# A nanobody against molybdopterin synthase, one swap at a time

Let's begin with the surface our nanobody covers. It belongs to molybdopterin synthase catalytic subunit 2 from Mycobacterium tuberculosis, and it is made mostly of strands and loops, with a little helix. It offers tryptophan rings, charged side chains and a stretch of backbone running out to the end of the chain.

Here is the target: MTQVLRAALTDQPIFLAEHEELVSHRSAGAIVGFVGMIRDRDGGRGVLRLEYSAHPSAAQVLADLVAEVAEESSGVRAVAASHRIGVLQVGEAALVAAVAADHRRAAFGTCAHLVETIKARLPVWKHQFFEDGTDEWVGSV

And here is the starting nanobody: QLQLVESGGGLVQAGGSLRLSCTASGFPVRMGWFRQGPGKEREFVASIFWYDGSTNYADSVKGRFTISRDNAKNTLYLQMNSLKSEDTAVYYCAAVLRFFGPDVDLPSRYKYWGKGTRVTVSS

Every structure and outcome we discuss is computed rather than measured. Residues are numbered sequentially along each chain, without an antibody numbering scheme. Each variant makes one swap in the best design so far and is ranked against it.

## Around the target's tryptophans

We start with p.Phe27Asp, in the nanobody's first binding loop. Phe27 rests against the target's His55, Pro123 and Trp125, and its backbone hydrogen-bonds to that of the target's Ser140. Put simply, the swap is predicted to make this binder stick to the target less tightly.

The variant cannot be placed on the target with confidence, so we have no new contacts to inspect. Presumably a charged carboxylate, which is costly to take out of water, suits this partly nonpolar patch poorly. We keep Phe27.

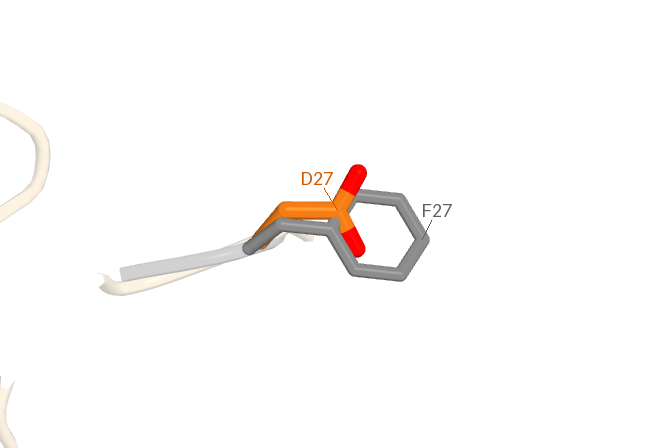
The site of p.Phe27Asp, with the old binder laid onto the new pose, the old side chain gray and the new one orange; target residues, blue in close-ups, are too distant to be drawn here. The close-ups each come from a single predicted structure, whose polar contacts are dashed; only those that persist from model to model count as bonds in the text.

Next comes p.Phe49Leu, in the second binding loop, where Phe49 leans on the target's Trp137. As long as this swap is included, the binder is expected to underperform the best design so far.

Again, no reliable pose emerges. Leucine is still hydrophobic, so the loss suggests that the size or flat face of the ring matters beside this tryptophan. Phe49 stays.

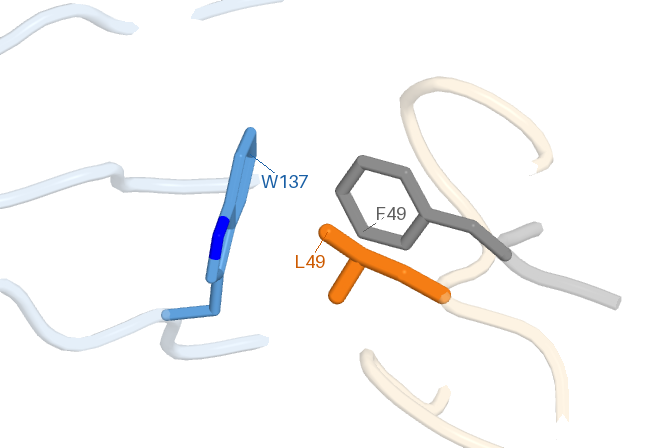
The p.Phe49Leu swap beside the target's Trp137.

Now take p.Phe99Trp, in the third binding loop. Phe99 meets the target's Trp137 through a hydrogen bond between their backbones. Against the best design so far, this swap likely wins on predicted binding, and we carry it forward.

Trp99 makes the same backbone bond, so the contacts don't explain the gain. Perhaps the larger ring helps to steady the loop.

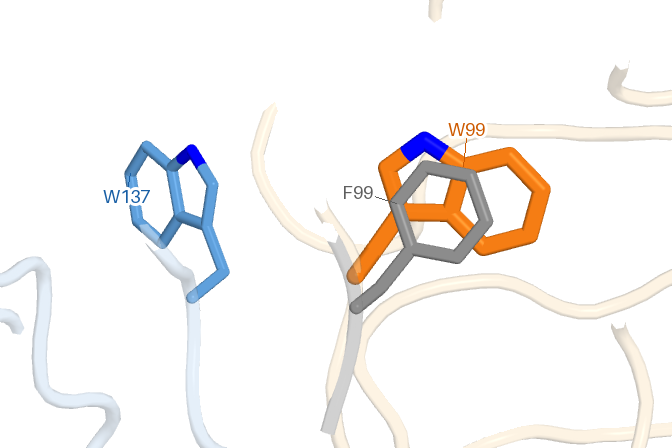
The p.Phe99Trp swap, shown with the target's Trp137.

Back in the first loop, we have p.Val29Thr. Val29 nestles against the target's Trp137 and Val138. Were the binder to take on this swap, the predicted result would be a large loss of binding.

We get no dependable placement for this variant. Threonine has nearly the shape of valine, with a hydroxyl replacing a methyl, so the likely trouble is a polar group in a nonpolar contact. We hold on to Val29.

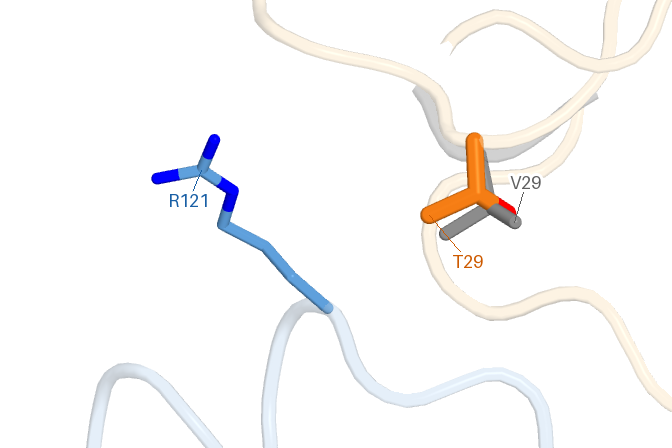
The p.Val29Thr swap, with the old binder laid onto the new pose and the target's Arg121 drawn.

What about p.Phe27Leu? At this point Phe27 touches the target's His55, Pro123 and Trp125, with backbone hydrogen bonds to Trp125 and Ser140. Relative to the best design so far, the swap makes the nanobody an equivalent binder, as modelled.

Leucine touches the same residues, also lies against the target's Val124 and Ser140, and keeps the Ser140 backbone bond. Elsewhere, the binder's Gln1, Tyr51 and Phe100 pick up contacts. Apparently a nonpolar side chain can serve here without being aromatic, but a tie leaves Phe27 in place.

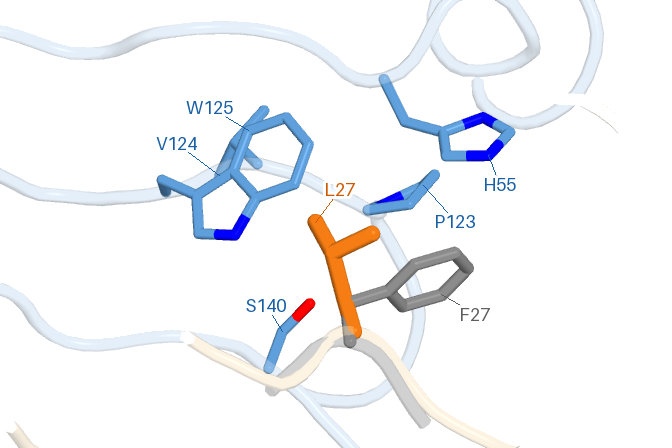
The p.Phe27Leu swap among the target's His55, Pro123, Val124, Trp125 and Ser140.

## Along the target's C-terminal stretch

We move to the third loop for p.Phe100Lys. Phe100 only grazes the target's Asp135 and Glu136. Put simply, the swap is predicted to leave this binder sticking to the target much as before.

You might expect lysine to pair with those acids, but it ends up near the target's Arg45, another positive charge. The binder's Tyr51 gains a hydrogen bond to the target's Ser53, while its Phe27 and Asn71 let go of the target's His55. The ring seems dispensable, yet lysine brings no net benefit and is not adopted.

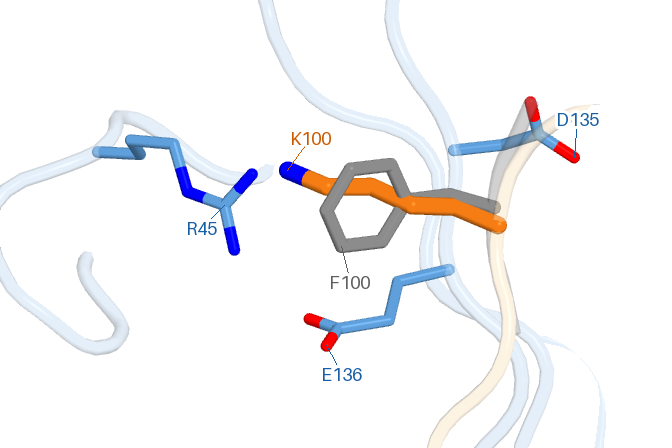
The p.Phe100Lys swap with the target's Arg45, Asp135 and Glu136.

Nearby is p.Leu97Glu. The backbone of Leu97 hydrogen-bonds to that of the target's Gly139. As long as this swap is included, the binder is predicted to fall short of the best design so far.

Glutamate keeps that bond and lies against the target's Val141. Other contacts come and go, including the same losses at the target's His55. A plausible cost is the negative charge, placed beside a nonpolar residue at the end of the target chain. Leu97 remains.

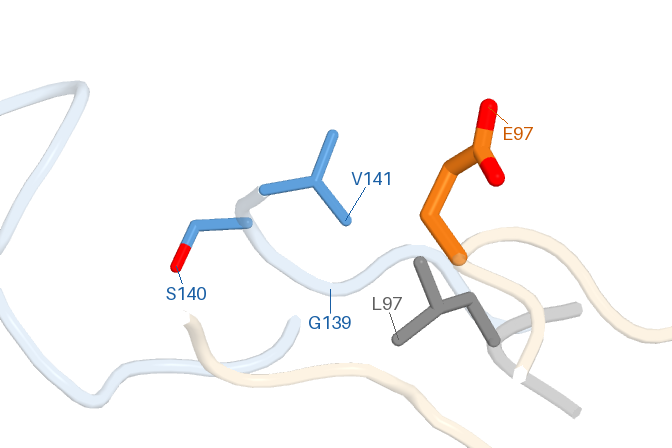
The p.Leu97Glu swap alongside the target's Gly139, Ser140 and Val141.

Consider p.Trp99Tyr. Trp99, you'll recall, pairs its backbone with that of the target's Trp137. Against the best design so far, this swap likely loses on computed binding.

Tyrosine preserves the bond and even adds packing against Trp137. The binder's Leu97 gains contact with the target's Ser140, while its Tyr51 loses contact with the target's Ser53. None of this clearly explains why tryptophan outranks both smaller rings, but we keep Trp99.

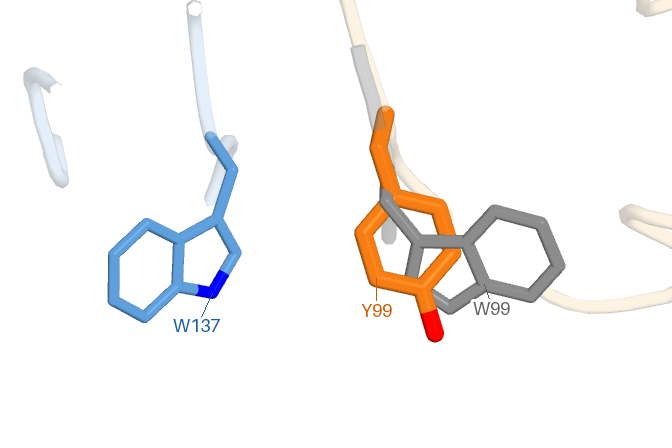
The p.Trp99Tyr swap next to the target's Trp137.

One residue along, p.Phe100Ser replaces the ring that brushes the target's Asp135 and Glu136. Were the binder to take on this swap, the result would be an improvement in predicted binding.

Serine settles against Glu136, and the binder's neighbouring Arg98 gains a salt bridge to the target's Asp42. A small side chain may give the loop room that phenylalanine and lysine do not. The contacts with the target's His55 disappear here too, so losing them is evidently a poor guide to the outcome. Ser100 joins Trp99 in the design.

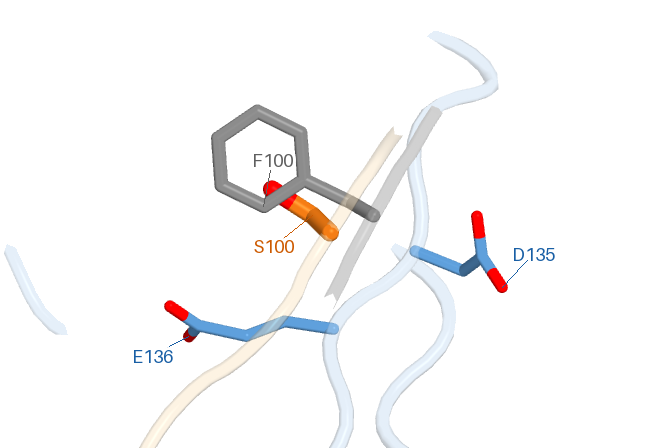
The p.Phe100Ser swap with the target's Asp135 and Glu136.

## Beside the target's Trp125

In the first loop, we come to p.Pro28Leu. Pro28 makes a backbone hydrogen bond to the target's Trp125. Relative to the best design so far, this swap is predicted to make the nanobody a far poorer binder.

There is no trustworthy pose to examine. Proline restricts the backbone, so it may hold this loop in a shape that presents positions 27 to 29 to the target. We retain Pro28.

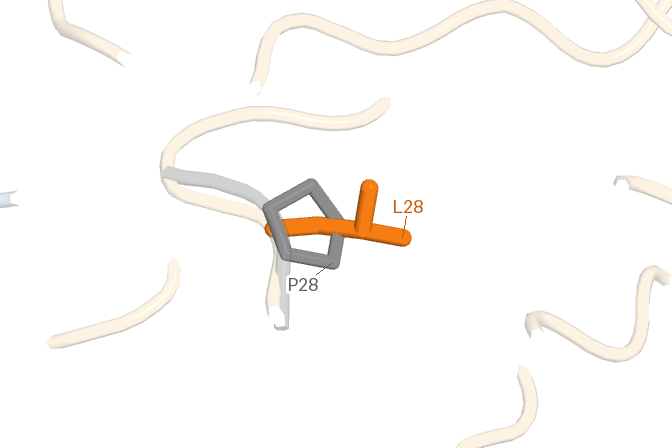
The p.Pro28Leu swap, with the old binder laid onto the new pose and no target residue near enough to draw.

Over in the second loop is p.Tyr51Pro. Tyr51 sits against the target's Ser53 and Trp137. Put simply, the swap makes this binder stick more tightly in the prediction.

Proline gives up Ser53 and touches both Trp125 and Trp137. Its compact ring often sits well on aromatic faces, and it may stiffen the loop too. Either could account for the gain, and Pro51 is carried forward.

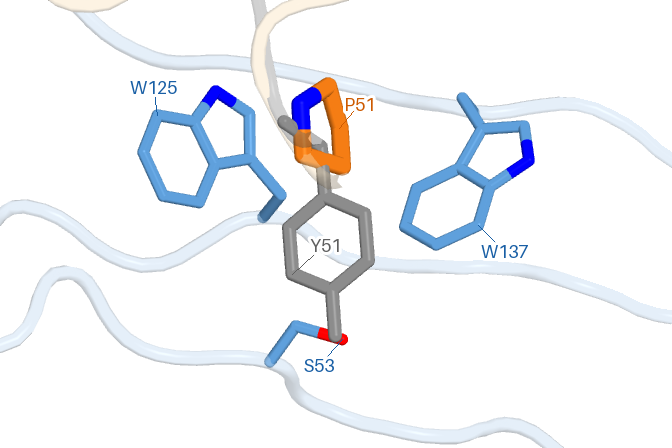
The p.Tyr51Pro swap with the target's Ser53, Trp125 and Trp137.

## The target's acidic patch

Now look at p.Arg98Tyr. Arg98 forms salt bridges with the target's Asp42 and Glu136, and lies along Glu136 and Val138. As long as this swap is included, the binder is expected to trail the best design so far.

Tyrosine keeps the packing but cannot form the salt bridges, and the binder's Ser100 slips off Glu136. That points to charge pairing as an important part of what arginine supplies. Arg98 stays.

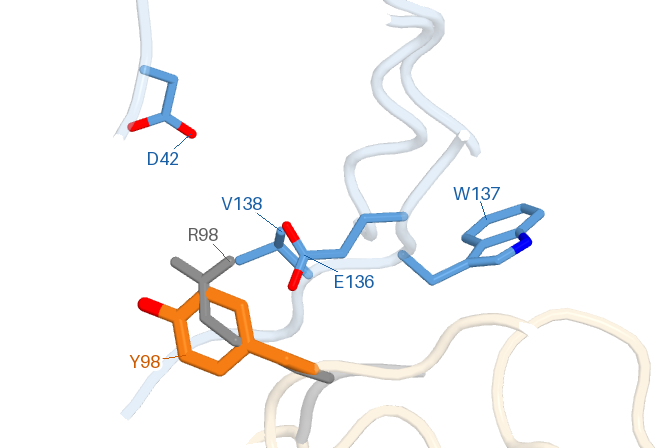
The p.Arg98Tyr swap among the target's Asp42, Glu136, Trp137 and Val138.

## The nanobody's first and third loops

We return to the first loop with p.Phe27Val. Phe27 now touches the target's Arg121 and Pro123, and still has its backbone bond to Ser140. Against the best design so far, this swap likely wins on predicted binding, though only slightly.

Valine rests against the target's Arg121 and Trp125 and keeps the backbone bond. The binder's Asn74 gains a hydrogen bond to the backbone of the target's Ala120, while Ser100 loses touch with the target's Glu136. A compact nonpolar side chain may let the loop seat a little better. We adopt Val27.

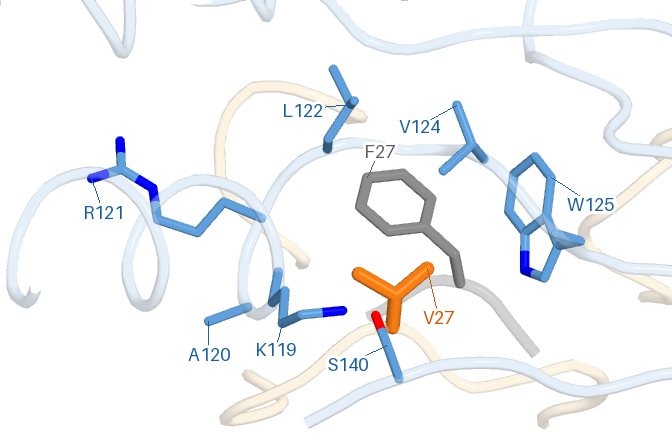
The p.Phe27Val swap with nearby target residues, including Ala120, Arg121, Trp125 and Ser140.

In the third loop, p.Pro102Leu changes a residue with no lasting contact with the target. Were the binder to take on this swap, we would expect essentially no change in binding.

Leucine finds no steady partner either, although the binder's Gln1 now touches the target's Val141. Unlike Pro28, this proline seems to matter little to the interface. With nothing gained, we leave it as it is.

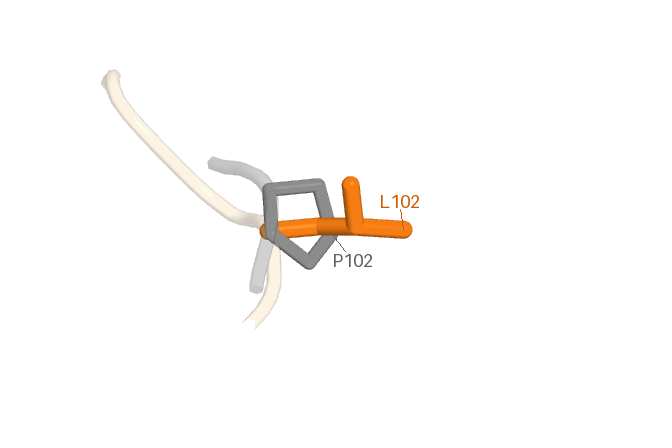
The p.Pro102Leu swap, with no target residue close enough to show.

Then there is p.Val27Asp. Val27 contacts the target's Arg121 and Trp125 and bonds to the backbone of Ser140. Relative to the best design so far, the swap makes the nanobody a poorer binder, as computed.

Aspartate keeps the Trp125 contact and the backbone bond, and adds a hydrogen bond to Ser140. But packing against Arg121 goes, as do the binder's Leu2 contact with the target's Val141 and its Asn74 bond to the target's Ala120. Aspartate has now lost to both phenylalanine and valine, which suggests that a hydrogen bond cannot repay the cost of a negative charge here. We keep Val27.

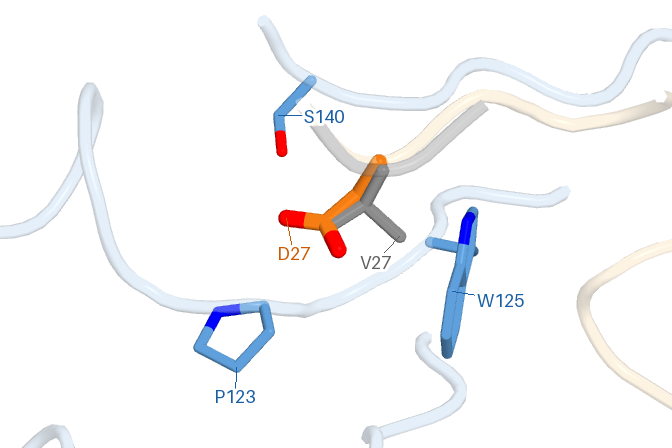
The p.Val27Asp swap, with the old binder laid onto the new pose and the target's Pro123, Trp125 and Ser140 drawn.

## The whole interface

The top-ranked design carries p.Phe27Val + p.Tyr51Pro + p.Phe99Trp + p.Phe100Ser. Its predicted binding is far better than that of the starting nanobody, and its interface is modelled with moderate confidence.

Here is its sequence: QLQLVESGGGLVQAGGSLRLSCTASGVPVRMGWFRQGPGKEREFVASIFWPDGSTNYADSVKGRFTISRDNAKNTLYLQMNSLKSEDTAVYYCAAVLRWSGPDVDLPSRYKYWGKGTRVTVSS

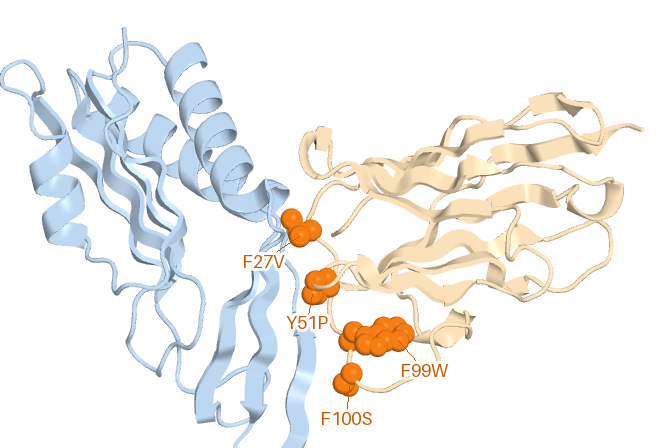
The whole final complex, with the target pale blue, the binder pale orange and the side chains that differ from the start as orange spheres.

So what does this target want from a binder? The predictions favor nonpolar cover for its Trp125 and Trp137. On the binder, that means a hydrophobic residue at 27, with valine slightly ahead, then proline at 28, valine at 29, phenylalanine at 49 and proline at 51. The binder's Trp50 also covers Trp125, though no variant tests it.

Along the target's C-terminal stretch, binder positions 27, 97 and 99 supply backbone hydrogen bonds, yet their side chains still matter. In the third loop, the predictions favor leucine at 97, arginine at 98 to pair with the target's Asp42 and Glu136, tryptophan at 99 and a small serine at 100. Position 102 accepts proline or leucine.

They disfavor an acid at 27 or 97, a hydroxyl at 29, a smaller ring at 99, and giving up the ring at 49, the proline at 28 or the charge at 98. Take most care with Pro28 and Val29, where the swaps cost the most predicted binding.